Researcher: The binder covers a mostly helical surface, with both hydrophobic and polar side chains, on a sigma-70 family RNA polymerase sigma factor from Cyanophyceae.

The target sequence, possibly a single domain, is MLSIPTFPEAECEILQSLAGYSDRELVSLHQQHPEQGKFFTALFCRYGAIVHSVVQHAVESQLQADYLFAIAWRQIFGELRQVKLAAAPEATNWQNWLMDITGNTIERIEVPAPAQIRYALNAAPPPLWCYLELALDRVPPLSRLVVVMTQSLKWNEQRISAYLQGEGQTIPAAEIPAYLTEGYQQLEAAVPDDIREIYLAK

The starting 75-residue minibinder is MSKEEKFKKGYELLKLFAETQGFTEEEIKFLLDMFEKLWKYGKEFTEEDVREKFKENGFSEDDFQILMKIYKFFL

Folding the sequences together gives this model.
């Protein structure tokens, strides 16, 4: 039997302060304040169990369910900035919109075999993943690539330098640490302060 | 997935949705009873019949749409 995850971030003071907000208010505030991640994260905590329950229907393993769950929330995040929930009296509300996006994700996404899945829900909760992806897009391309190769592939400076040379970028191994340092600095600066407090505080 | 398993998953999802929205136990019972009737006898109802039953019992059009989406998703 597949399990529904818990969302321990729901207990932090930032998200507790949002408990009285309606879904519509949270969506509107998210759209108005793109440098704040807490409104999206509040919606995630509120509806996470529902979305996970839906994606479990489409797959047979916990790894596949957690993966598809994360992909669904990345899709929701990407489309949430443009949704017009308040445009008409009979407009699709947030809950119906959420169900439609989740269903479409299930139909569209080909889920890898469990052995190919490296995603871990507790290591990269979907709101953190979403804002890290945005932050990485703002990092200069070479620094971004160096960060990814270091963190995801565990490559040392020599291997990164050799790979980049094969891609047409002549960067000595001795210079790789500077690109890495710049990448981390820009990544940290681009992640919203509230997201860092929710997920990255000690 | 068997028809019985699909029913159980849809039923539990609807229950979870209703709890998330803060419905009372009586409202949750109504929704779950409607889902079970739709599952067993859905060919005997029009979609409009169900919508009217929701309206009569104080549920919104959005509540009706959610129930129908869950029903159709697991059917």
């Amino acid at each position: 039997m597949l399990s529904i995850p818990t969302f321990p971030e729901a207990e932090c003071e930032i998200l507790q302060s949002l408990a009285g907000y309606s879904d519509r208010e949270l969506v509107s505030l998210h759209q108005q304040h793109p440098e704040q991640g807490k409104f999206f994260t509040a919606l995630f905590c509120r509806y996470g169990a529902i979305v996970h329950s839906v994606v479990q229907h489409a797959v047979e393993s916990q790894l596949q369910a957690d993966y598809l769950f994360a992909i669904a929330w990345r899709q929701i995040f990407g489309e949430l900035r443009q949704v017009k929930l308040a445009a008409a009296p009979e407009a699709t509300n947030w809950q119906n919109w959420l169900m439609d996006i989740t269903g479409n994700t299930i139909e569209r996404i080909e889920v890898p075999a469990p052995a190919q899945i490296r995603y871990a829900l507790n290591a990269a909760p979907p709101p953190l993943w979403c804002y890290l992806e945005l932050a990485l897009d703002r990092v200069p391309p070479l620094s971004r690539l160096v960060v990814v190769m270091t963190q995801s592939l565990k490559w040392n400076e020599q291997r990164i330098s050799a790979y980049l040379q094969g891609e047409g970028q002549t960067i000595p191994a001795a210079e790789i640490p500077a690109y890495l340092t710049e990448g981390y600095q820009q990544l940290e600066a681009a992640v919203p302060d509230d997201i860092r407090e929710i997920y990255l505080a000690k | 997935m068997s028809k019985e398993e699909k029913f159980k998953k849809g039923y539990e999802l609807l229950k979870l949705f209703a709890e998330t929205q803060g419905f009372t136990e009586e409202e949750i019972k109504f929704l779950l009873d409607m889902f079970e009737k739709l599952w067993k006898y859905g060919k005997e109802f029009t979609e409009e019949d169900v919508r009217e039953k929701f309206k009569e019992n104080g549920f919104s059009e959005d509540d009706f749409q959610i129930l129908m989406k869950i029903y159709k998703f697991f059917l």

Modeller: Binder helices 1 and 4 lie across the target's Y47 to H57 and N93 to I106 stretches. All structures and binding effects here are computed estimates, with no experiment behind them. Each mutant is compared with the template, the best design so far.

Researcher: Can the T20F mutant out-bind the starting design?

Modeller: No, it is predicted to fall far short. T20, on helix 1, rests against the target's Y47 and I50. With phenylalanine there is no reliable bound arrangement, perhaps because the rigid ring doesn't fit.

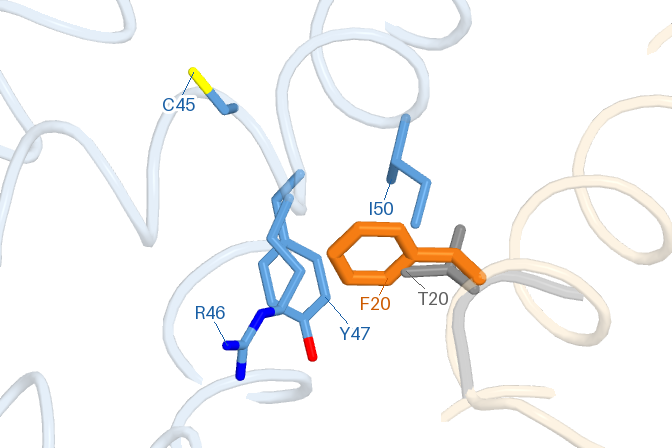
T20F laid onto the template's pose, with the old side chain gray, the new one orange, and target C45, R46, Y47 and I50 blue. Only one of the repeated predictions is pictured each time, with dashes for its possible hydrogen bonds; a bond that most other predictions lack is treated as absent in the text.

Researcher: How does K69Y change affinity?

Modeller: It is predicted to lower it sharply. K69, on helix 4, hydrogen-bonds to target N96 and forms a salt bridge with target D100. Tyrosine lacks the positive charge, which may be why the mutant's placement becomes uncertain.

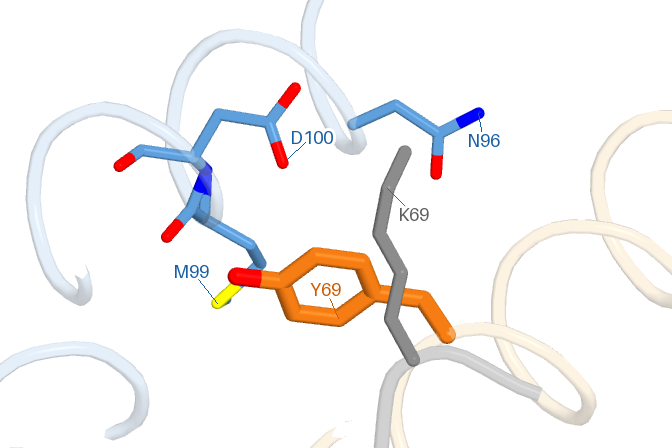
K69Y beside target N96, M99 and D100.

Researcher: Would M1K+K6R compromise the binder's hold?

Modeller: Unlikely; the modelled hold tightens, and both mutations enter the template. The terminal M1 lies against target H57, whereas K1 only grazes it. On helix 1, R6 now leans on that histidine, where K6 has no lasting contact. Arginine's flat end suits a ring, but neither mutation is isolated.

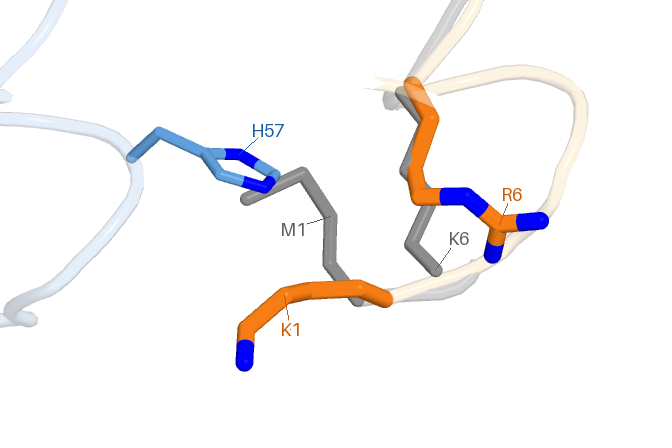
M1K+K6R beside target H57.

Researcher: K8Q would impair recognition of the target. True?

Modeller: Not true; predicted recognition stays about steady. Neither side chain at this helix 1 position keeps contact with the target, and the template retains K8.

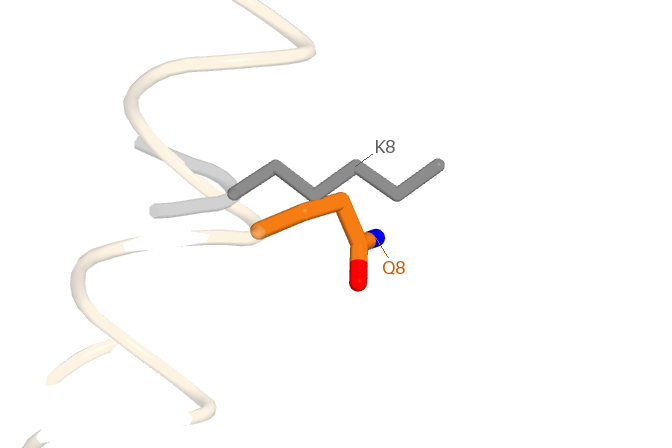
K8Q, with no target residue near enough to draw.

Researcher: I'm worried L16P might wreck binding. Should I be?

Modeller: Yes, binding is predicted to worsen greatly. L16 covers target A49 and I50, and the mutant has no trustworthy pose. Proline lacks the backbone hydrogen that helices rely on, so it probably distorts helix 1.

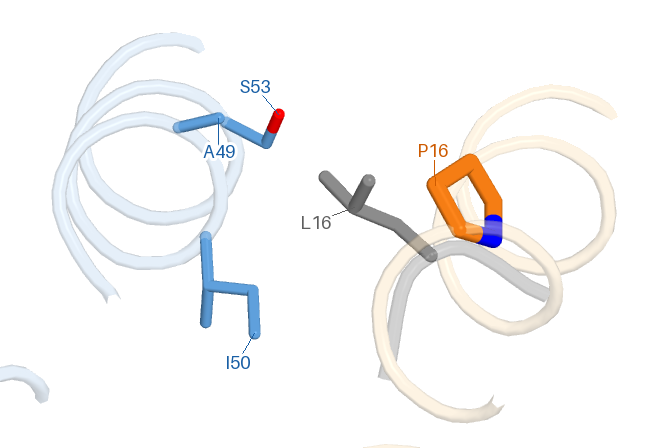
L16P laid onto the template's pose, near target A49, I50 and S53.

Researcher: Can L13W out-bind the template?

Modeller: No, it falls far short in the predictions. L13, on helix 1, sits against the target's hydrophobic I50 and V54. The mutant cannot be placed with confidence, suggesting that tryptophan is too bulky there.

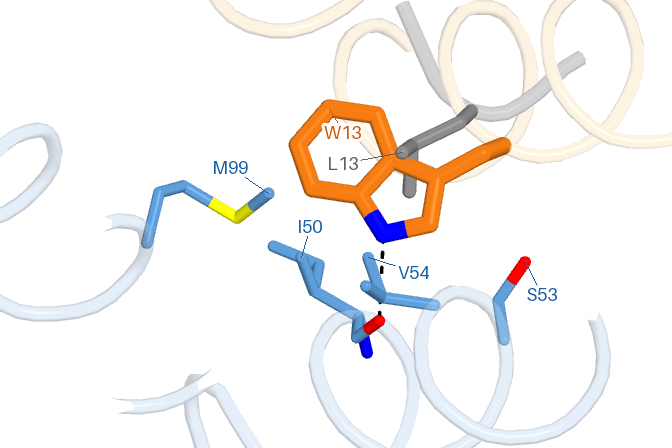
L13W beside target I50, S53, V54 and M99.

Researcher: What does I66L do to affinity?

Modeller: It raises predicted affinity, so L66 joins the template. Both isomers lie against target Q95 and N96 from helix 4, but leucine adds a backbone hydrogen bond with N96. Binder F17 gains one with Q95, and binder K69 settles against target D100. Meanwhile, binder Q21 loses its hydrogen bond to Q95, and K69 its bond to the N96 backbone. Moving the side chain's branch outward may let the helix seat better.

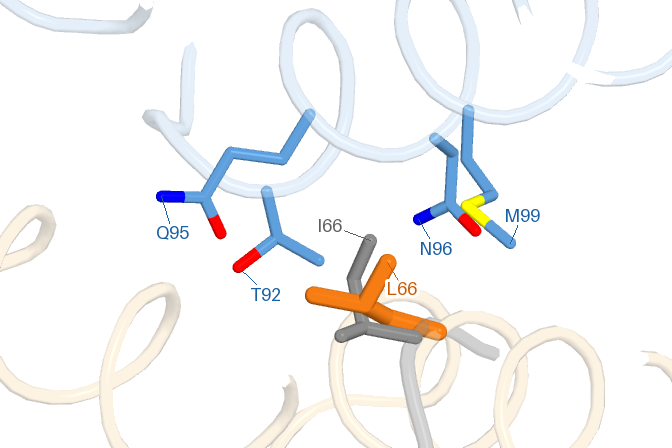
I66L beside target T92, Q95, N96 and M99.

Researcher: Is F73V likely to loosen the hold?

Modeller: Yes, severely, according to the predictions. From helix 4, F73 spans target V54, H57, M99 and I106. Valine makes only a backbone hydrogen bond with H57, and is probably too short to fill that space. Binder F17 and L66 also lose contacts, although K1 gains one.

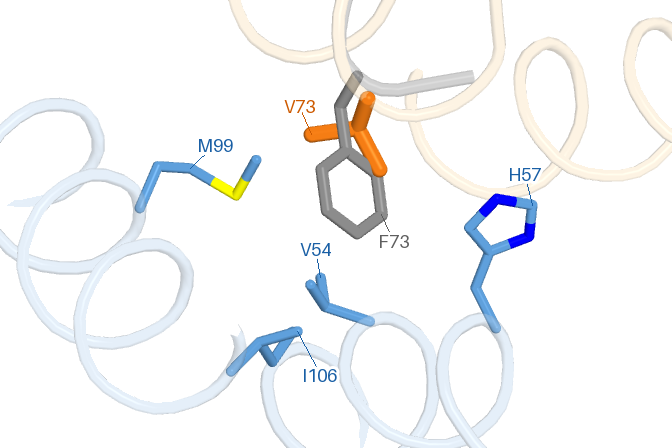
F73V beside target V54, H57, M99 and I106.

Researcher: Is it true that Q21N would impair recognition?

Modeller: True, recognition is predicted to suffer. Q21, on helix 1, touches target A91 and Q95, while the shorter asparagine keeps only Q95. That lost contact may matter in this template.

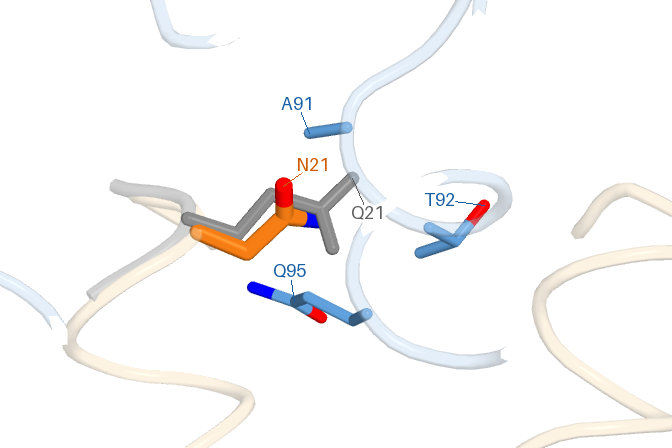
Q21N beside target A91, T92 and Q95.

Researcher: Should I worry about T20L wrecking binding?

Modeller: No, it is expected to enhance it, and the template takes L20. Threonine touches target R46, Y47 and I50, and leucine only Y47, but binder F17 now meets Y47 too, and binder Q21 meets target T92. A flexible hydrophobic chain may fit where the earlier phenylalanine ring cannot.

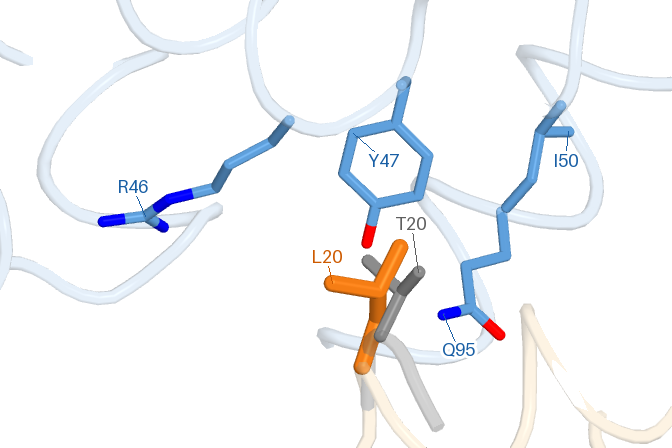
T20L beside target R46, Y47, I50 and Q95.

Researcher: Can F17Y+Q21S bind better than the template?

Modeller: No, its computed binding is far weaker. On helix 1, Y17 still covers target Y47, I50 and Q95, but loses the backbone hydrogen bond with Q95. S21 keeps a hydrogen bond to Q95 while giving up target A91 and T92, and binder F23 picks up T92. Burying tyrosine's hydroxyl could be costly, but either mutation might be responsible.

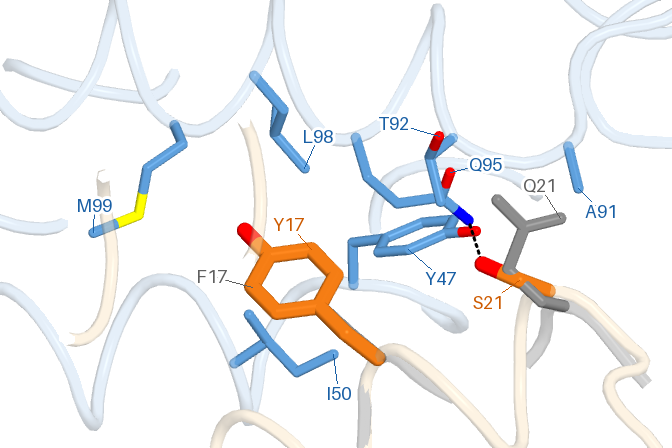
F17Y+Q21S among target Y47, I50, A91, T92, Q95, L98 and M99.

Researcher: How does affinity respond to L13V+D63Y?

Modeller: It is predicted to rise, and both mutations carry forward. V13 keeps target V54 but lets go of I50. On helix 4, Y63 hydrogen-bonds to target Q95, replacing D63's bond to target T92. Binder K1 gains hydrogen bonds to the backbone of target Q56 and V59, and binder K9 to Q56, while Q21 loses its packing. The binder may be settling differently, though neither mutation can take sole credit.

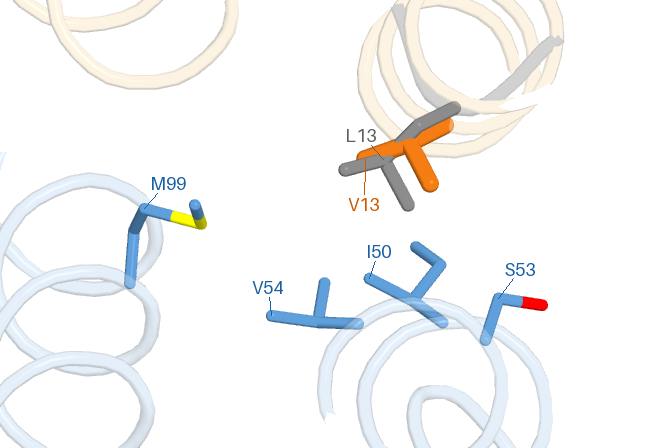
L13V beside target I50, S53, V54 and M99.

Researcher: Would K9S+F74N compromise the grip?

Modeller: Yes, the modelled grip weakens greatly. Serine loses K9's hydrogen bond to target Q56 and merely brushes target S53. F74 lies against target V54 and H57, whereas asparagine hardly reaches H57. Binder K1 also loses its bond to Q56. Both the polar and the hydrophobic losses could contribute.

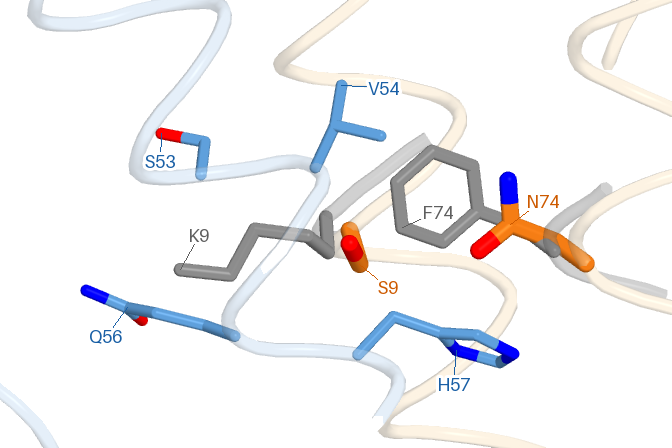
K9S+F74N beside target S53, V54, Q56 and H57.

Researcher: D62A+L66K would impair recognition. True?

Modeller: True, and the predicted loss is large. Alanine loses D62's backbone hydrogen bond with target N96. K66 still touches target Q95 and N96, and hydrogen-bonds to Q95, but lacks leucine's bond with N96 and its contact with target M99. Binder F17 and Y63 lose contacts too. A charge may be unwelcome beside methionine, though the two mutations aren't separated.

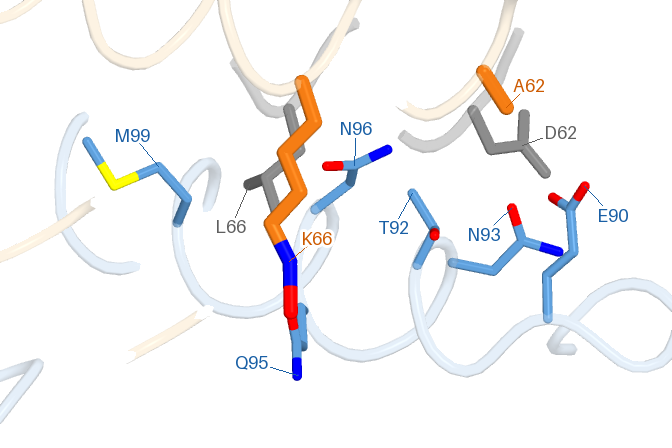
D62A+L66K beside target E90, T92, N93, Q95, N96 and M99.

Researcher: I'm concerned L16T might ruin binding. Should I be?

Modeller: No, it seems to leave predicted binding alone, and L16 stays. Threonine also touches target I50, while binder Q21 gains target A91 and binder F17 loses target M99. This tolerance suggests that proline's problem here is the backbone.

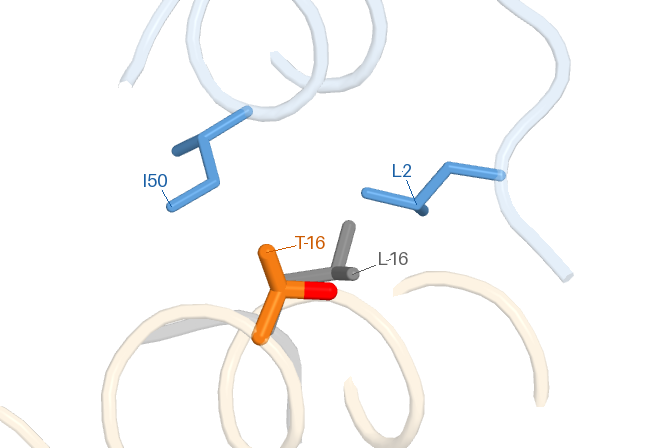
L16T beside target L2 and I50.

Researcher: Can Q65K out-bind the template?

Modeller: No, the prediction is a tie, so Q65 remains. Either side chain only skims target N96 from helix 4, and the added charge finds no evident partner.

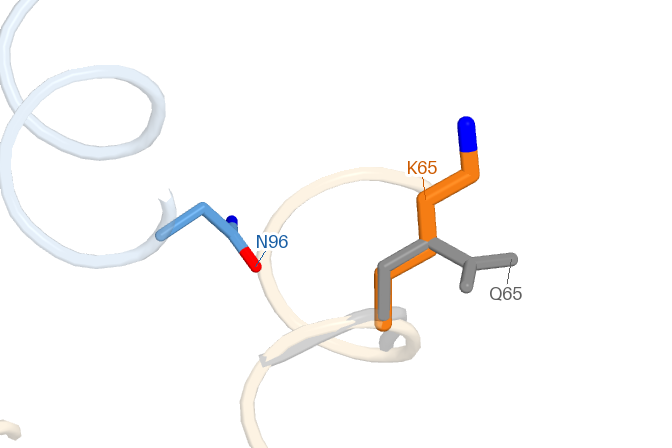
Q65K beside target N96.

Researcher: How does Q21S alone change affinity?

Modeller: It leaves predicted affinity about unchanged, and Q21 is kept. In this template glutamine only grazes target T92 and Q95. Serine hydrogen-bonds to Q95, while binder F17 and L66 lose target M99. This points to F17Y as the cause of the earlier pair's decline, but only tentatively, since Q21 is more engaged in that older template.

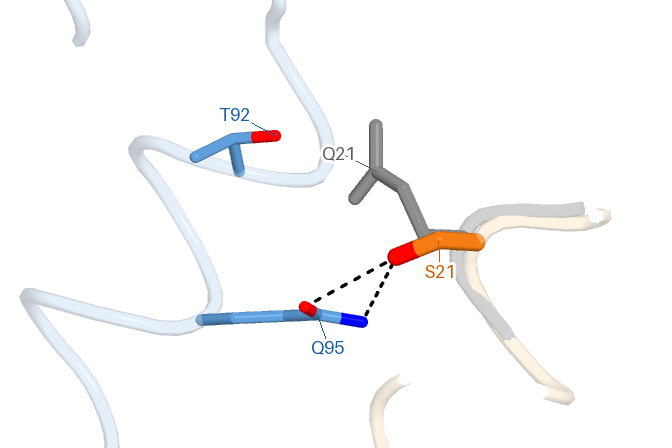
Q21S beside target T92 and Q95.

Researcher: Which design is best overall?

Modeller: The one carrying M1K+K6R+L13V+T20L+D63Y+I66L. It is predicted to bind far better than the start, with a confidently modelled interface.

Its sequence is KSKEERFKKGYEVLKLFAELQGFTEEEIKFLLDMFEKLWKYGKEFTEEDVREKFKENGFSEDYFQLLMKIYKFFL

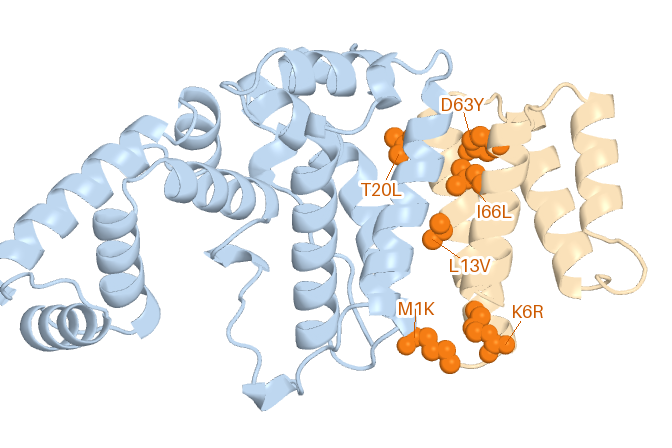
The final complex, with the target pale blue, the binder pale orange, and side chains that differ from the start as orange spheres.

Researcher: What does this target want from a binder?

Modeller: The predictions favor a closely fitted hydrophobic center. Binder F17 covers target Y47, I50 and M99, while binder F73 and F74 cover target V54 and H57. Around those rings they favor modest aliphatic side chains, with valine at binder position 13 and leucine at 20 and 66. Position 16 accepts leucine or threonine.

At the edges they favor long polar side chains, with binder K1, R6 and K9 near target Q56 and H57, binder Y63 bonding to target Q95, and a positive K69 facing target D100. Several of these preferences rest on paired mutations. Binder positions 8 and 65 tolerate the polar swaps tried, and the role of 21 seems to depend on the template.

The predictions argue against aromatic bulk at 13 or 20, proline at 16, a small side chain at 73 and tyrosine at 69. Less certainly, they also disfavor added polarity at 17, 66 or 74.